Nanobody design against a gammaproteobacterial response regulator

The target was a response regulator from Gammaproteobacteria, or possibly one domain of it. Its site consisted of a helix face, the loop after it and a neighbouring strand, which together presented mostly hydrophobic side chains and some accessible backbone. The binder was a 115-residue nanobody (VHH). All structures and binding effects described here were computed, and none were measured.

Target sequence: MPVHPTRQQLLLVDDEEDANEELAELLEGEGFCCFTAPSVKEALKQLTLHPDIALVITDLRMPEESGISLIKRLREHT

Starting nanobody: EVQLVESGGGLVQAGESLRLSCAASGSIYGIIFMGWYRQPPGKQREGVAAISTDGETDYAESVKGRFAISKANAKNTVYLQMNSLRPEDTAVYYCKVIKIIGAYWGQGTQVTVSS

The predicted pose of the binder on its target:
Amino acid sequence: MPVHPTRQQLLLVDDEEDANEELAELLEGEGFCCFTAPSVKEALKQLTLHPDIALVITDLRMPEESGISLIKRLREHT
Amino acid sequence: EVQLVESGGGLVQAGESLRLSCAASGSIYGIIFMGWYRQPPGKQREGVAAISTDGETDYAESVKGRFAISKANAKNTVYLQMNSLRPEDTAVYYCKVIKIIGAYWGQGTQVTVSS
Repeated sequence: MPVHPTRQQLLLVDDEEDANEELAELLEGEGFCCFTAPSVKEALKQLTLHPDIALVITDLRMPEESGISLIKRLREHT
Repeated sequence: EVQLVESGGGLVQAGESLRLSCAASGSIYGIIFMGWYRQPPGKQREGVAAISTDGETDYAESVKGRFAISKANAKNTVYLQMNSLRPEDTAVYYCKVIKIIGAYWGQGTQVTVSS
């Protein structure tokens, strides 16, 4: 069972480890539960292991917007 | 919004095969991962297989070598080929897609495997 069953689970995929950790810290401060992966292969493993992951964020991005805009988009799915 | 329709479930004997299909429609642009999950009777939902847009795959250990996930990009459809089925594969099977923002589940299809 997840430790935080009411928090949305996010998967962050970025081969830049520091950027991934910074984004995870930001999003966890906003009430999300974050998993990280440095590659698509590891991302697929996380998705198989964690069925409740609701959203994936990648550096292939997607939003051309600030972190504030990203948080607003994520909250559309709560 | 993405709508997902699973099909291909049913009752089979142990050792037989089934192929599940999941057709995605609606706002399908931006799908980056697709996968199959299952919920056995009285148990938690568990991952079965997942595939990326580039065709990379991952499988749960319990199904490696027996199940194969694939996709047909032109039809926005993902498949799960299930070979050498066992009674412990009995579950409701769900399709899931993940867009950059948001995940979507299908309604589920029952697969029952008798000994």

Numbering is sequential along each chain and follows no antibody scheme. In the starting model, binder F33 in CDR1 lay against target L44, L47 and V56, and its neighbour I32 also met V56. In CDR2, S52 rested on target L44, while D58 contacted target L44 and K45 and hydrogen-bonded to T48. Framework Y37 bonded to the backbone of target L47 and leaned on P51, and framework R45 formed a salt bridge with target D52. In CDR3, K96 bonded to the backbone of target P51 and I53, I98 covered target L47 and V56, I101 met target L55 and H77, and A103 paired backbone to backbone with target A54. All mutations below were in the binder, and each candidate was built on the best design so far.

The predicted effect of Y29S/E56L/G102I on binding, judged against the starting design, was a reduction. Y29 in CDR1 had made no lasting contact, E56 in CDR2 had grazed target V40, K41 and L44, and G102 in CDR3 had grazed target A54, L55 and H77. The candidate could not be placed reliably on the target, so the contacts did not reveal which mutation was responsible.

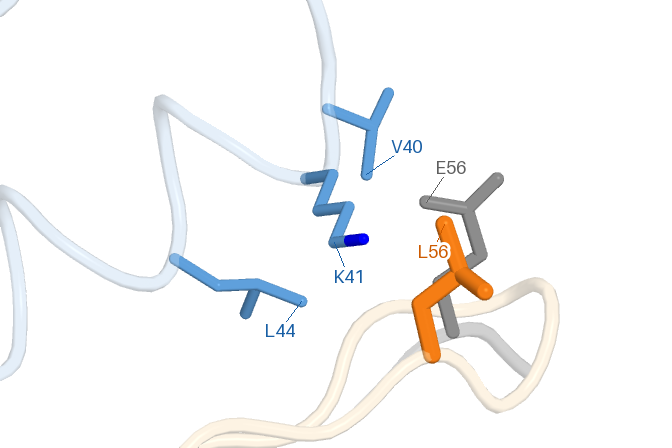
E56L beside target V40, K41 and L44, with the old side chain in gray, the new one in orange and target residues in blue. These views use one predicted model apiece and draw its polar contacts as dashes; a bond that most other predictions lack is treated as absent in the text.

The I101S variant was predicted to bind far more tightly than the starting design. The isoleucine had pressed against target L55 and H77, whereas the serine only brushed them. Less contact does not itself explain a gain, but a bulky, branched side chain may have crowded CDR3 where a small polar one fitted easily. I101S was carried forward.

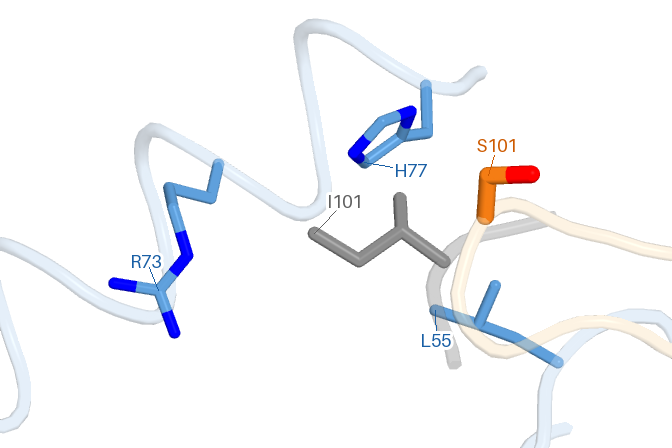
I101S with target L55, R73 and H77.

In the predictions, the S52V/Y59T/I98V form performed worse than the best design so far. V52 kept target L44 and added V40, while T59 lost the tyrosine's faint contact with target T48. V98, a carbon smaller than isoleucine, held target V56 but no longer reached L47. Binder E56 gained contact with target K41 and L44, as did binder W105 with target P51. Uncovering L47 may have outweighed these additions, although no mutation was tested separately.

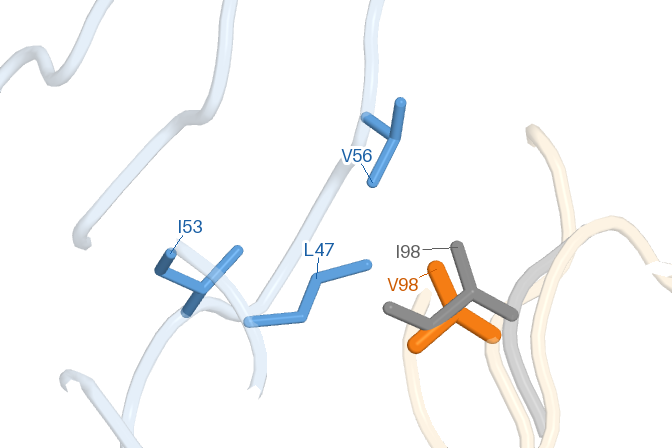
I98V with target L47, I53 and V56.

F33S/I51Y/S101F made for a far worse predicted binder. It removed the aromatic ring that had spanned target L44, L47 and V56, enlarged a CDR2 residue that had only skimmed target L44, and returned bulk to binder position 101. No dependable binding geometry emerged. Losing the ring was a plausible cause, but either of the enlarged side chains could have contributed.

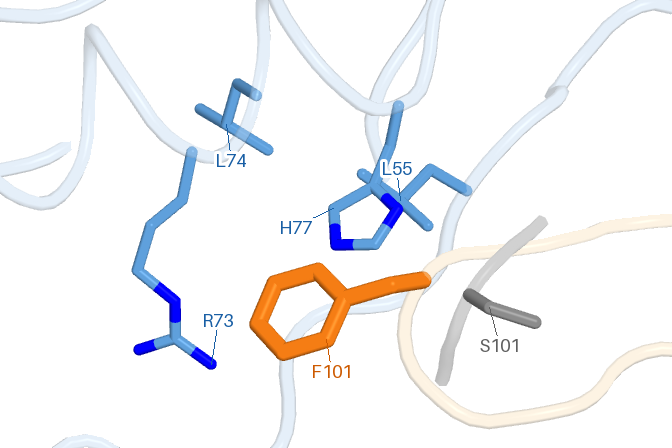
S101F with target L55, R73, L74 and H77.

After I32F/A50H/S52Y, the binder was expected to hold the target far more loosely than the best design so far. In that design, I32 lightly touched target V56, A50 lightly touched target L44 and T48, and S52 sat against L44. All three replacements carried rings and may have needed more room than the interface offered, though the candidate's placement was too uncertain to show a clash.

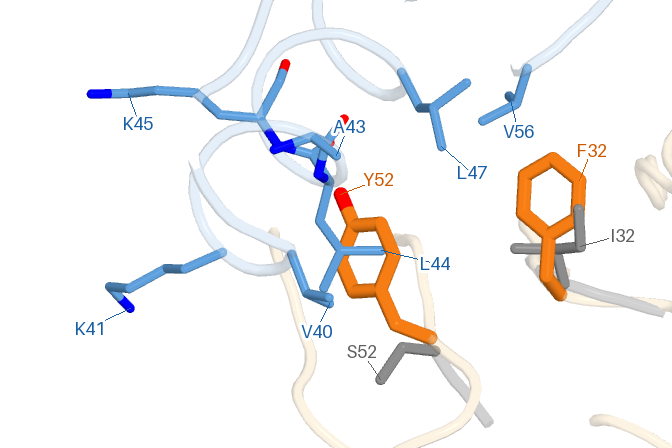
S52Y and I32F laid onto the earlier design's pose, near target V40, K41, L44, L47 and V56.

The computed effect of F33A/I98L/A103G was a large reduction in binding, and the complex had no trustworthy arrangement. Binder F33 and I98 had both covered target L47 and V56, so truncating one and reshaping the other may have left that patch poorly filled. Glycine at position 103 could also have made the backbone that paired with target A54 too flexible.

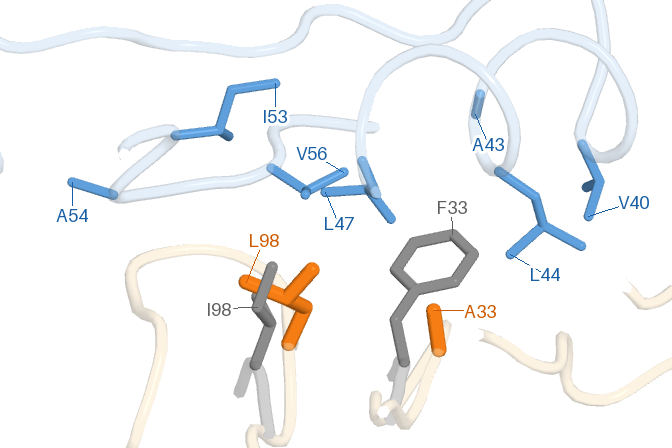
F33A and I98L with target residues including L44, L47 and V56.

The F33G/S101M/G102A variant was predicted to bind much less tightly than the best design so far, again without a reliable placement. S101 and G102 had made only glancing contacts around target L55, whereas F33 had been central. Every candidate that removed the F33 ring fared much worse, which suggested that it anchored the interface, although it was never changed alone.

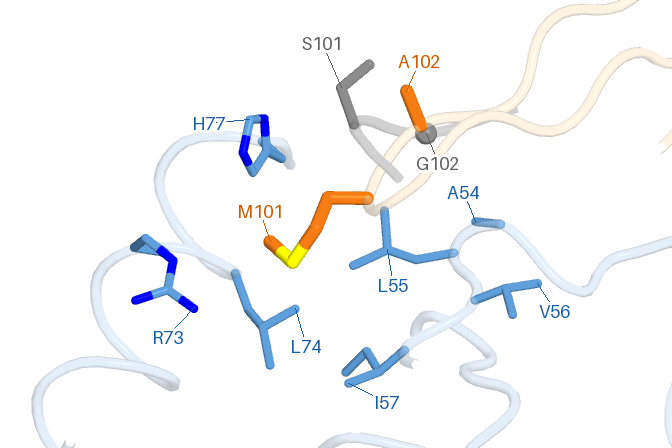
S101M and G102A laid onto the earlier design's pose, near target A54, L55, V56 and H77.

The A50D/Y59W/K96S form performed far worse in the predictions than the best design so far. Its new contacts could not be established. Serine was probably too short to replace the hydrogen bonds from K96 to the backbone of target P51 and I53. In addition, D50 would have put a charge near hydrophobic target L44, and W59 would have added bulk near target T48. Any of these could have mattered.

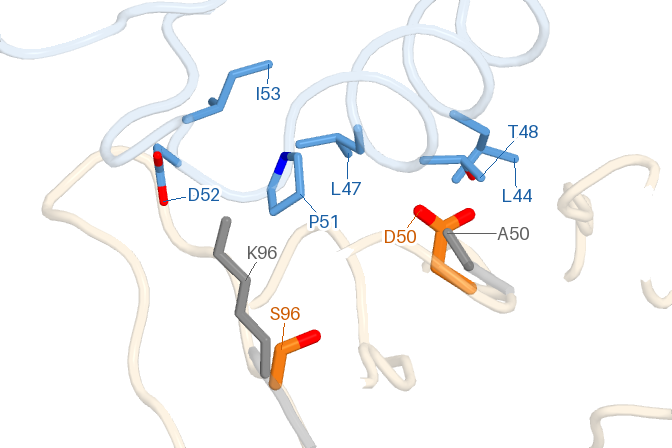
K96S and A50D laid onto the earlier design's pose, near target L44, T48, P51, D52 and I53.

A103D made for a worse predicted binder. The aspartate kept both the packing and the backbone hydrogen bond with target A54, so no lost contact accounted for the result. One possible reason was the cost of partly shielding a charged group from water beside a nonpolar residue.

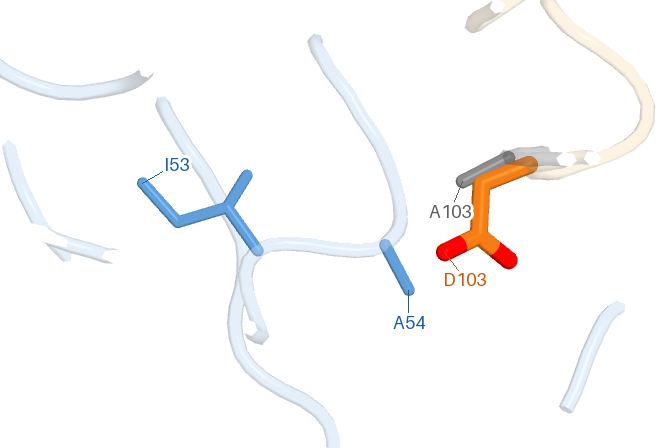
A103D with target I53 and A54.

After E56L, the binder was expected to hold the target more tightly than the best design so far. Both side chains lay against target V40, but leucine was presumably the better partner for that nonpolar surface. Binder F33 now reached V40 too, and backbone hydrogen bonds appeared from binder T57 to target K41 and from binder S101 to target H77. The earlier setback with E56L therefore probably arose from its companion mutations or from the background that still had I101. I101S/E56L became the best design so far.

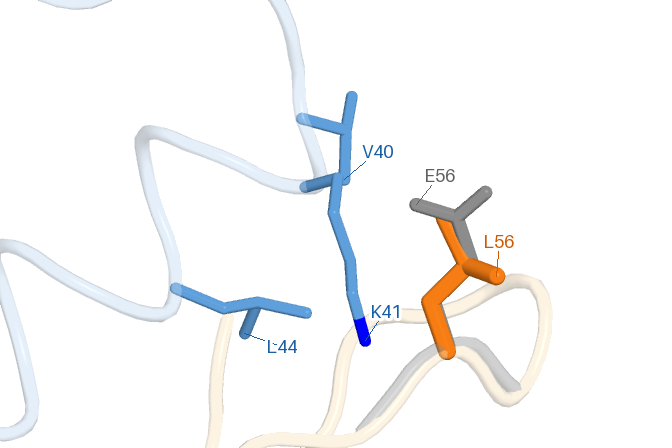
E56L with target V40, K41 and L44.

The predicted effect of I100V on binding was neutral. Isoleucine and valine alike only skirted target L55 and V56, so trimming this CDR3 side chain changed little at the interface. The mutation was not kept.

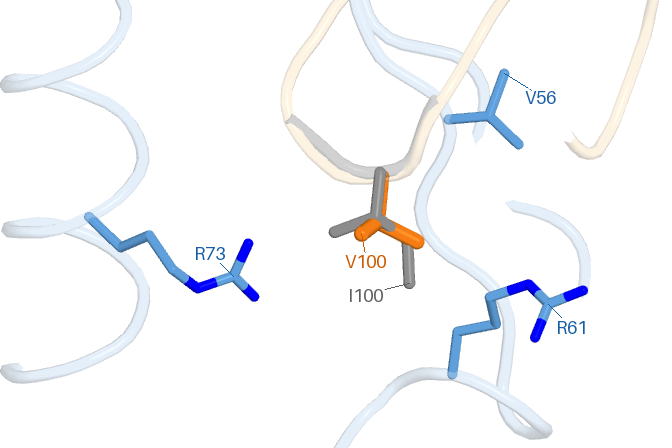
I100V with target V56, R61 and R73.

The A50L variant was computed to bind about as tightly as the best design so far. Alanine had hardly reached target L44 and T48, while leucine settled against L47 and T48. There was evidently room for a larger aliphatic group, but the contacts did not explain why filling it brought no benefit. A50 was retained.

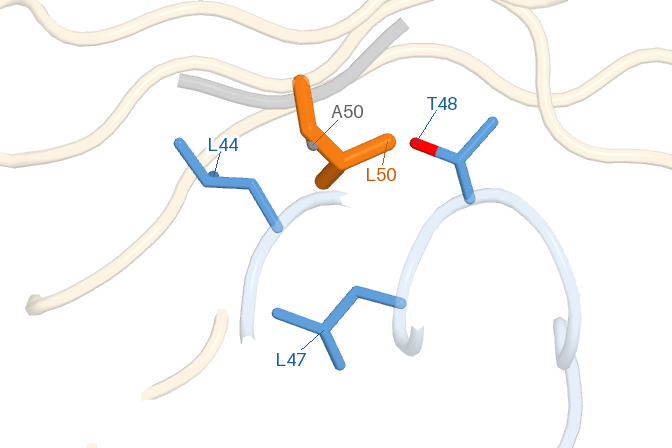
A50L with target L44, L47 and T48.

The L56Y/I98G/S101A form was predicted to perform far worse than the best design so far. Y56 still lay on target V40, but G98 gave up target L47 and V56, and A101 rested against target H77 without the earlier hydrogen bond. Binder F33 also lost target V40 and L44, and binder T57 lost its bond to target K41. A gap left by glycine at position 98 was a likely contributor, though the three effects could not be separated.

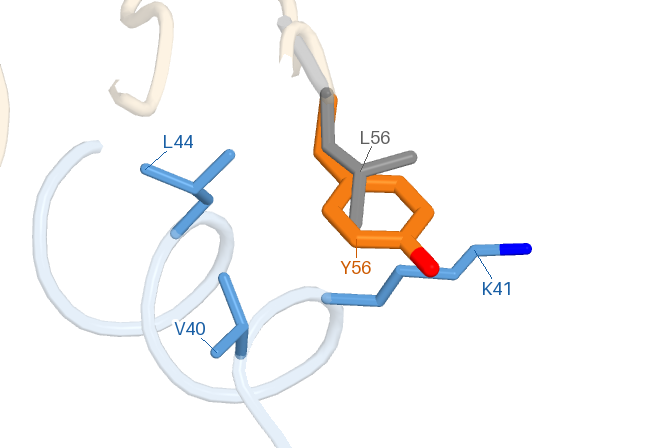
L56Y with target V40, K41 and L44.

I98F/I100N/G102L made for a better predicted binder. F98 kept target L47 and V56 and extended to I53 and L55. L102 nestled against target L55 and H77, which glycine had scarcely met, and N100 had no persistent contact. Binder S101 exchanged its bond to target H77 for hydrogen bonds to the backbone of target V56, through both its own backbone and its hydroxyl. Broader hydrophobic coverage and closer pairing with the strand probably helped, but the credit belonged to the set. All three mutations were carried forward.

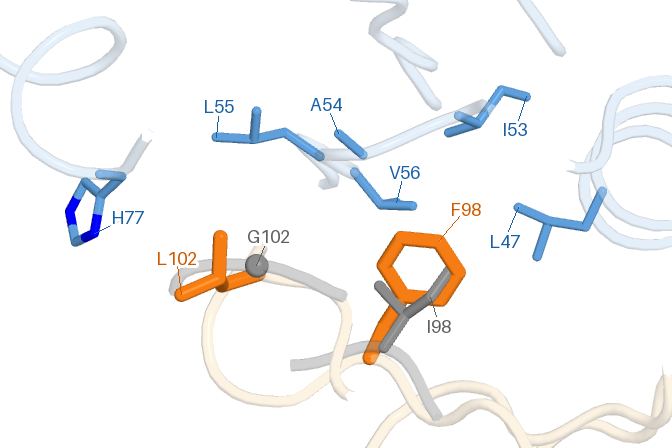
I98F and G102L with target L47, I53, A54, L55, V56 and H77.

After L56I/F98M/S101H, the binder's modelled hold was looser than that of the best design so far. M98 kept target L55 and V56 but lost L47 and I53, and binder F33 lost target V40. On the other hand, I56 spread from target V40 to K41 and L44, and H101 still bonded to target V56 while also resting on it. Binder Y37 gained packing with target L47, and binder G47 gained a backbone bond with target T48. The reach of the F98 ring may have been worth more than these additions, although the other mutations could also have carried a cost.

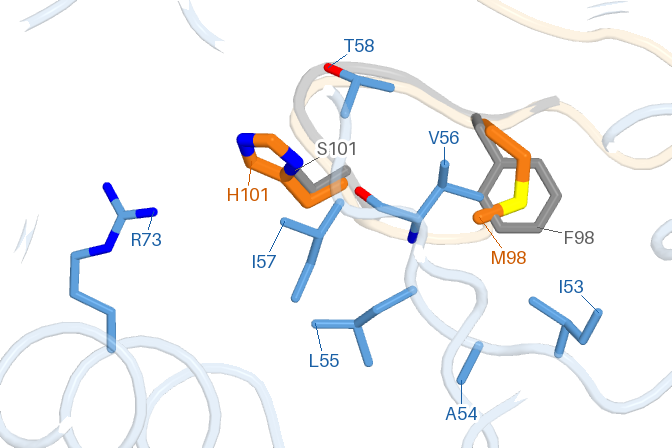
F98M and S101H with target residues including I53, L55 and V56.

The computed effect of G55S was neutral. Neither residue at this CDR2 position made lasting contact with the target. Elsewhere, binder N100 gained a backbone hydrogen bond to target R73, binder L102 met R73, and binder S101 met target L55, all without an evident benefit. G55 stayed.

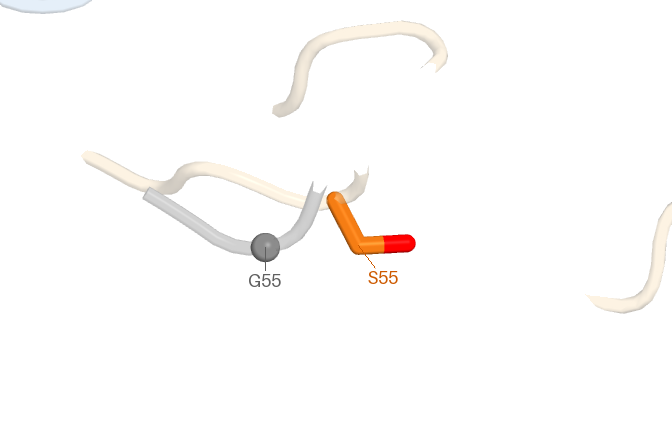
G55S, with no target residue close enough to be drawn.

The I32T variant was predicted to bind about as tightly as the best design so far. I32 by then made only marginal contact with target V56 and T58, and threonine made none that persisted, so there was probably little to lose. The mutation was not adopted.

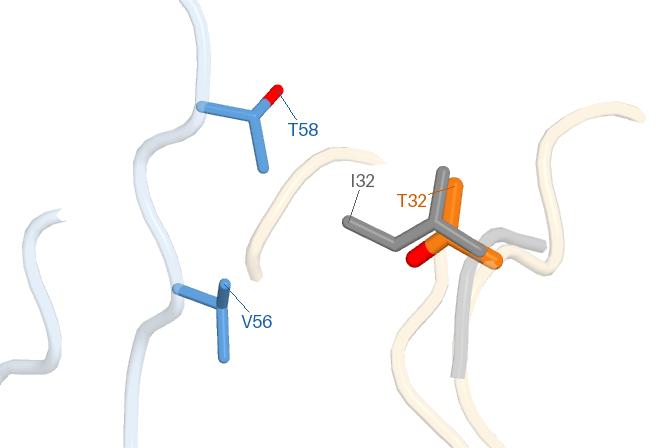
I32T with target V56 and T58.

The best design overall carried E56L/I98F/I100N/I101S/G102L. It was predicted to bind far better than the starting nanobody, and its interface was modelled with confidence.

Final nanobody: EVQLVESGGGLVQAGESLRLSCAASGSIYGIIFMGWYRQPPGKQREGVAAISTDGLTDYAESVKGRFAISKANAKNTVYLQMNSLRPEDTAVYYCKVFKNSLAYWGQGTQVTVSS

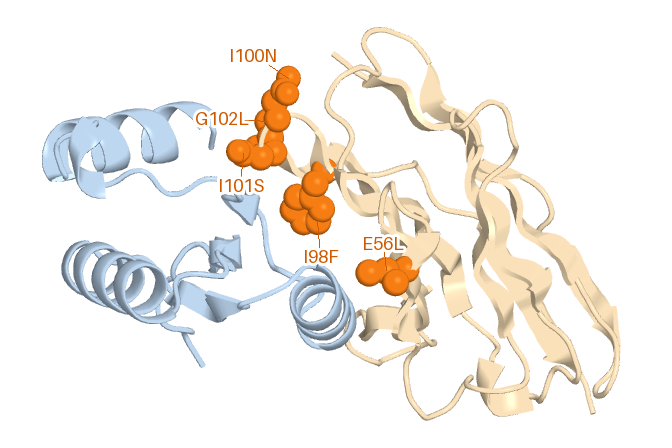
The whole final complex, with the target in pale blue, the binder in pale orange and the side chains that differ from the start as orange spheres.

The predictions favored a binder that covered the target's hydrophobic helix and strand while hydrogen-bonding to the nearby backbone. Aromatic F33 and F98 formed the binder's core over target L44, L47, I53, L55 and V56, flanked by leucine at binder position 56 on target V40 and at position 102 on target L55 and H77. Along the strand, single mutations favored small, polar serine over isoleucine at binder position 101, and alanine over aspartate at 103. Binder Y37, D58 and K96 supplied further hydrogen bonds and S52 sat against the helix, though none was tested alone. The predictions argued against branched bulk at binder position 101 and negative charge at 103. With less certainty, because the mutations came in groups, they also argued against shrinking positions 33 or 98, removing K96, and placing rings or charge at 50 or a ring at 52.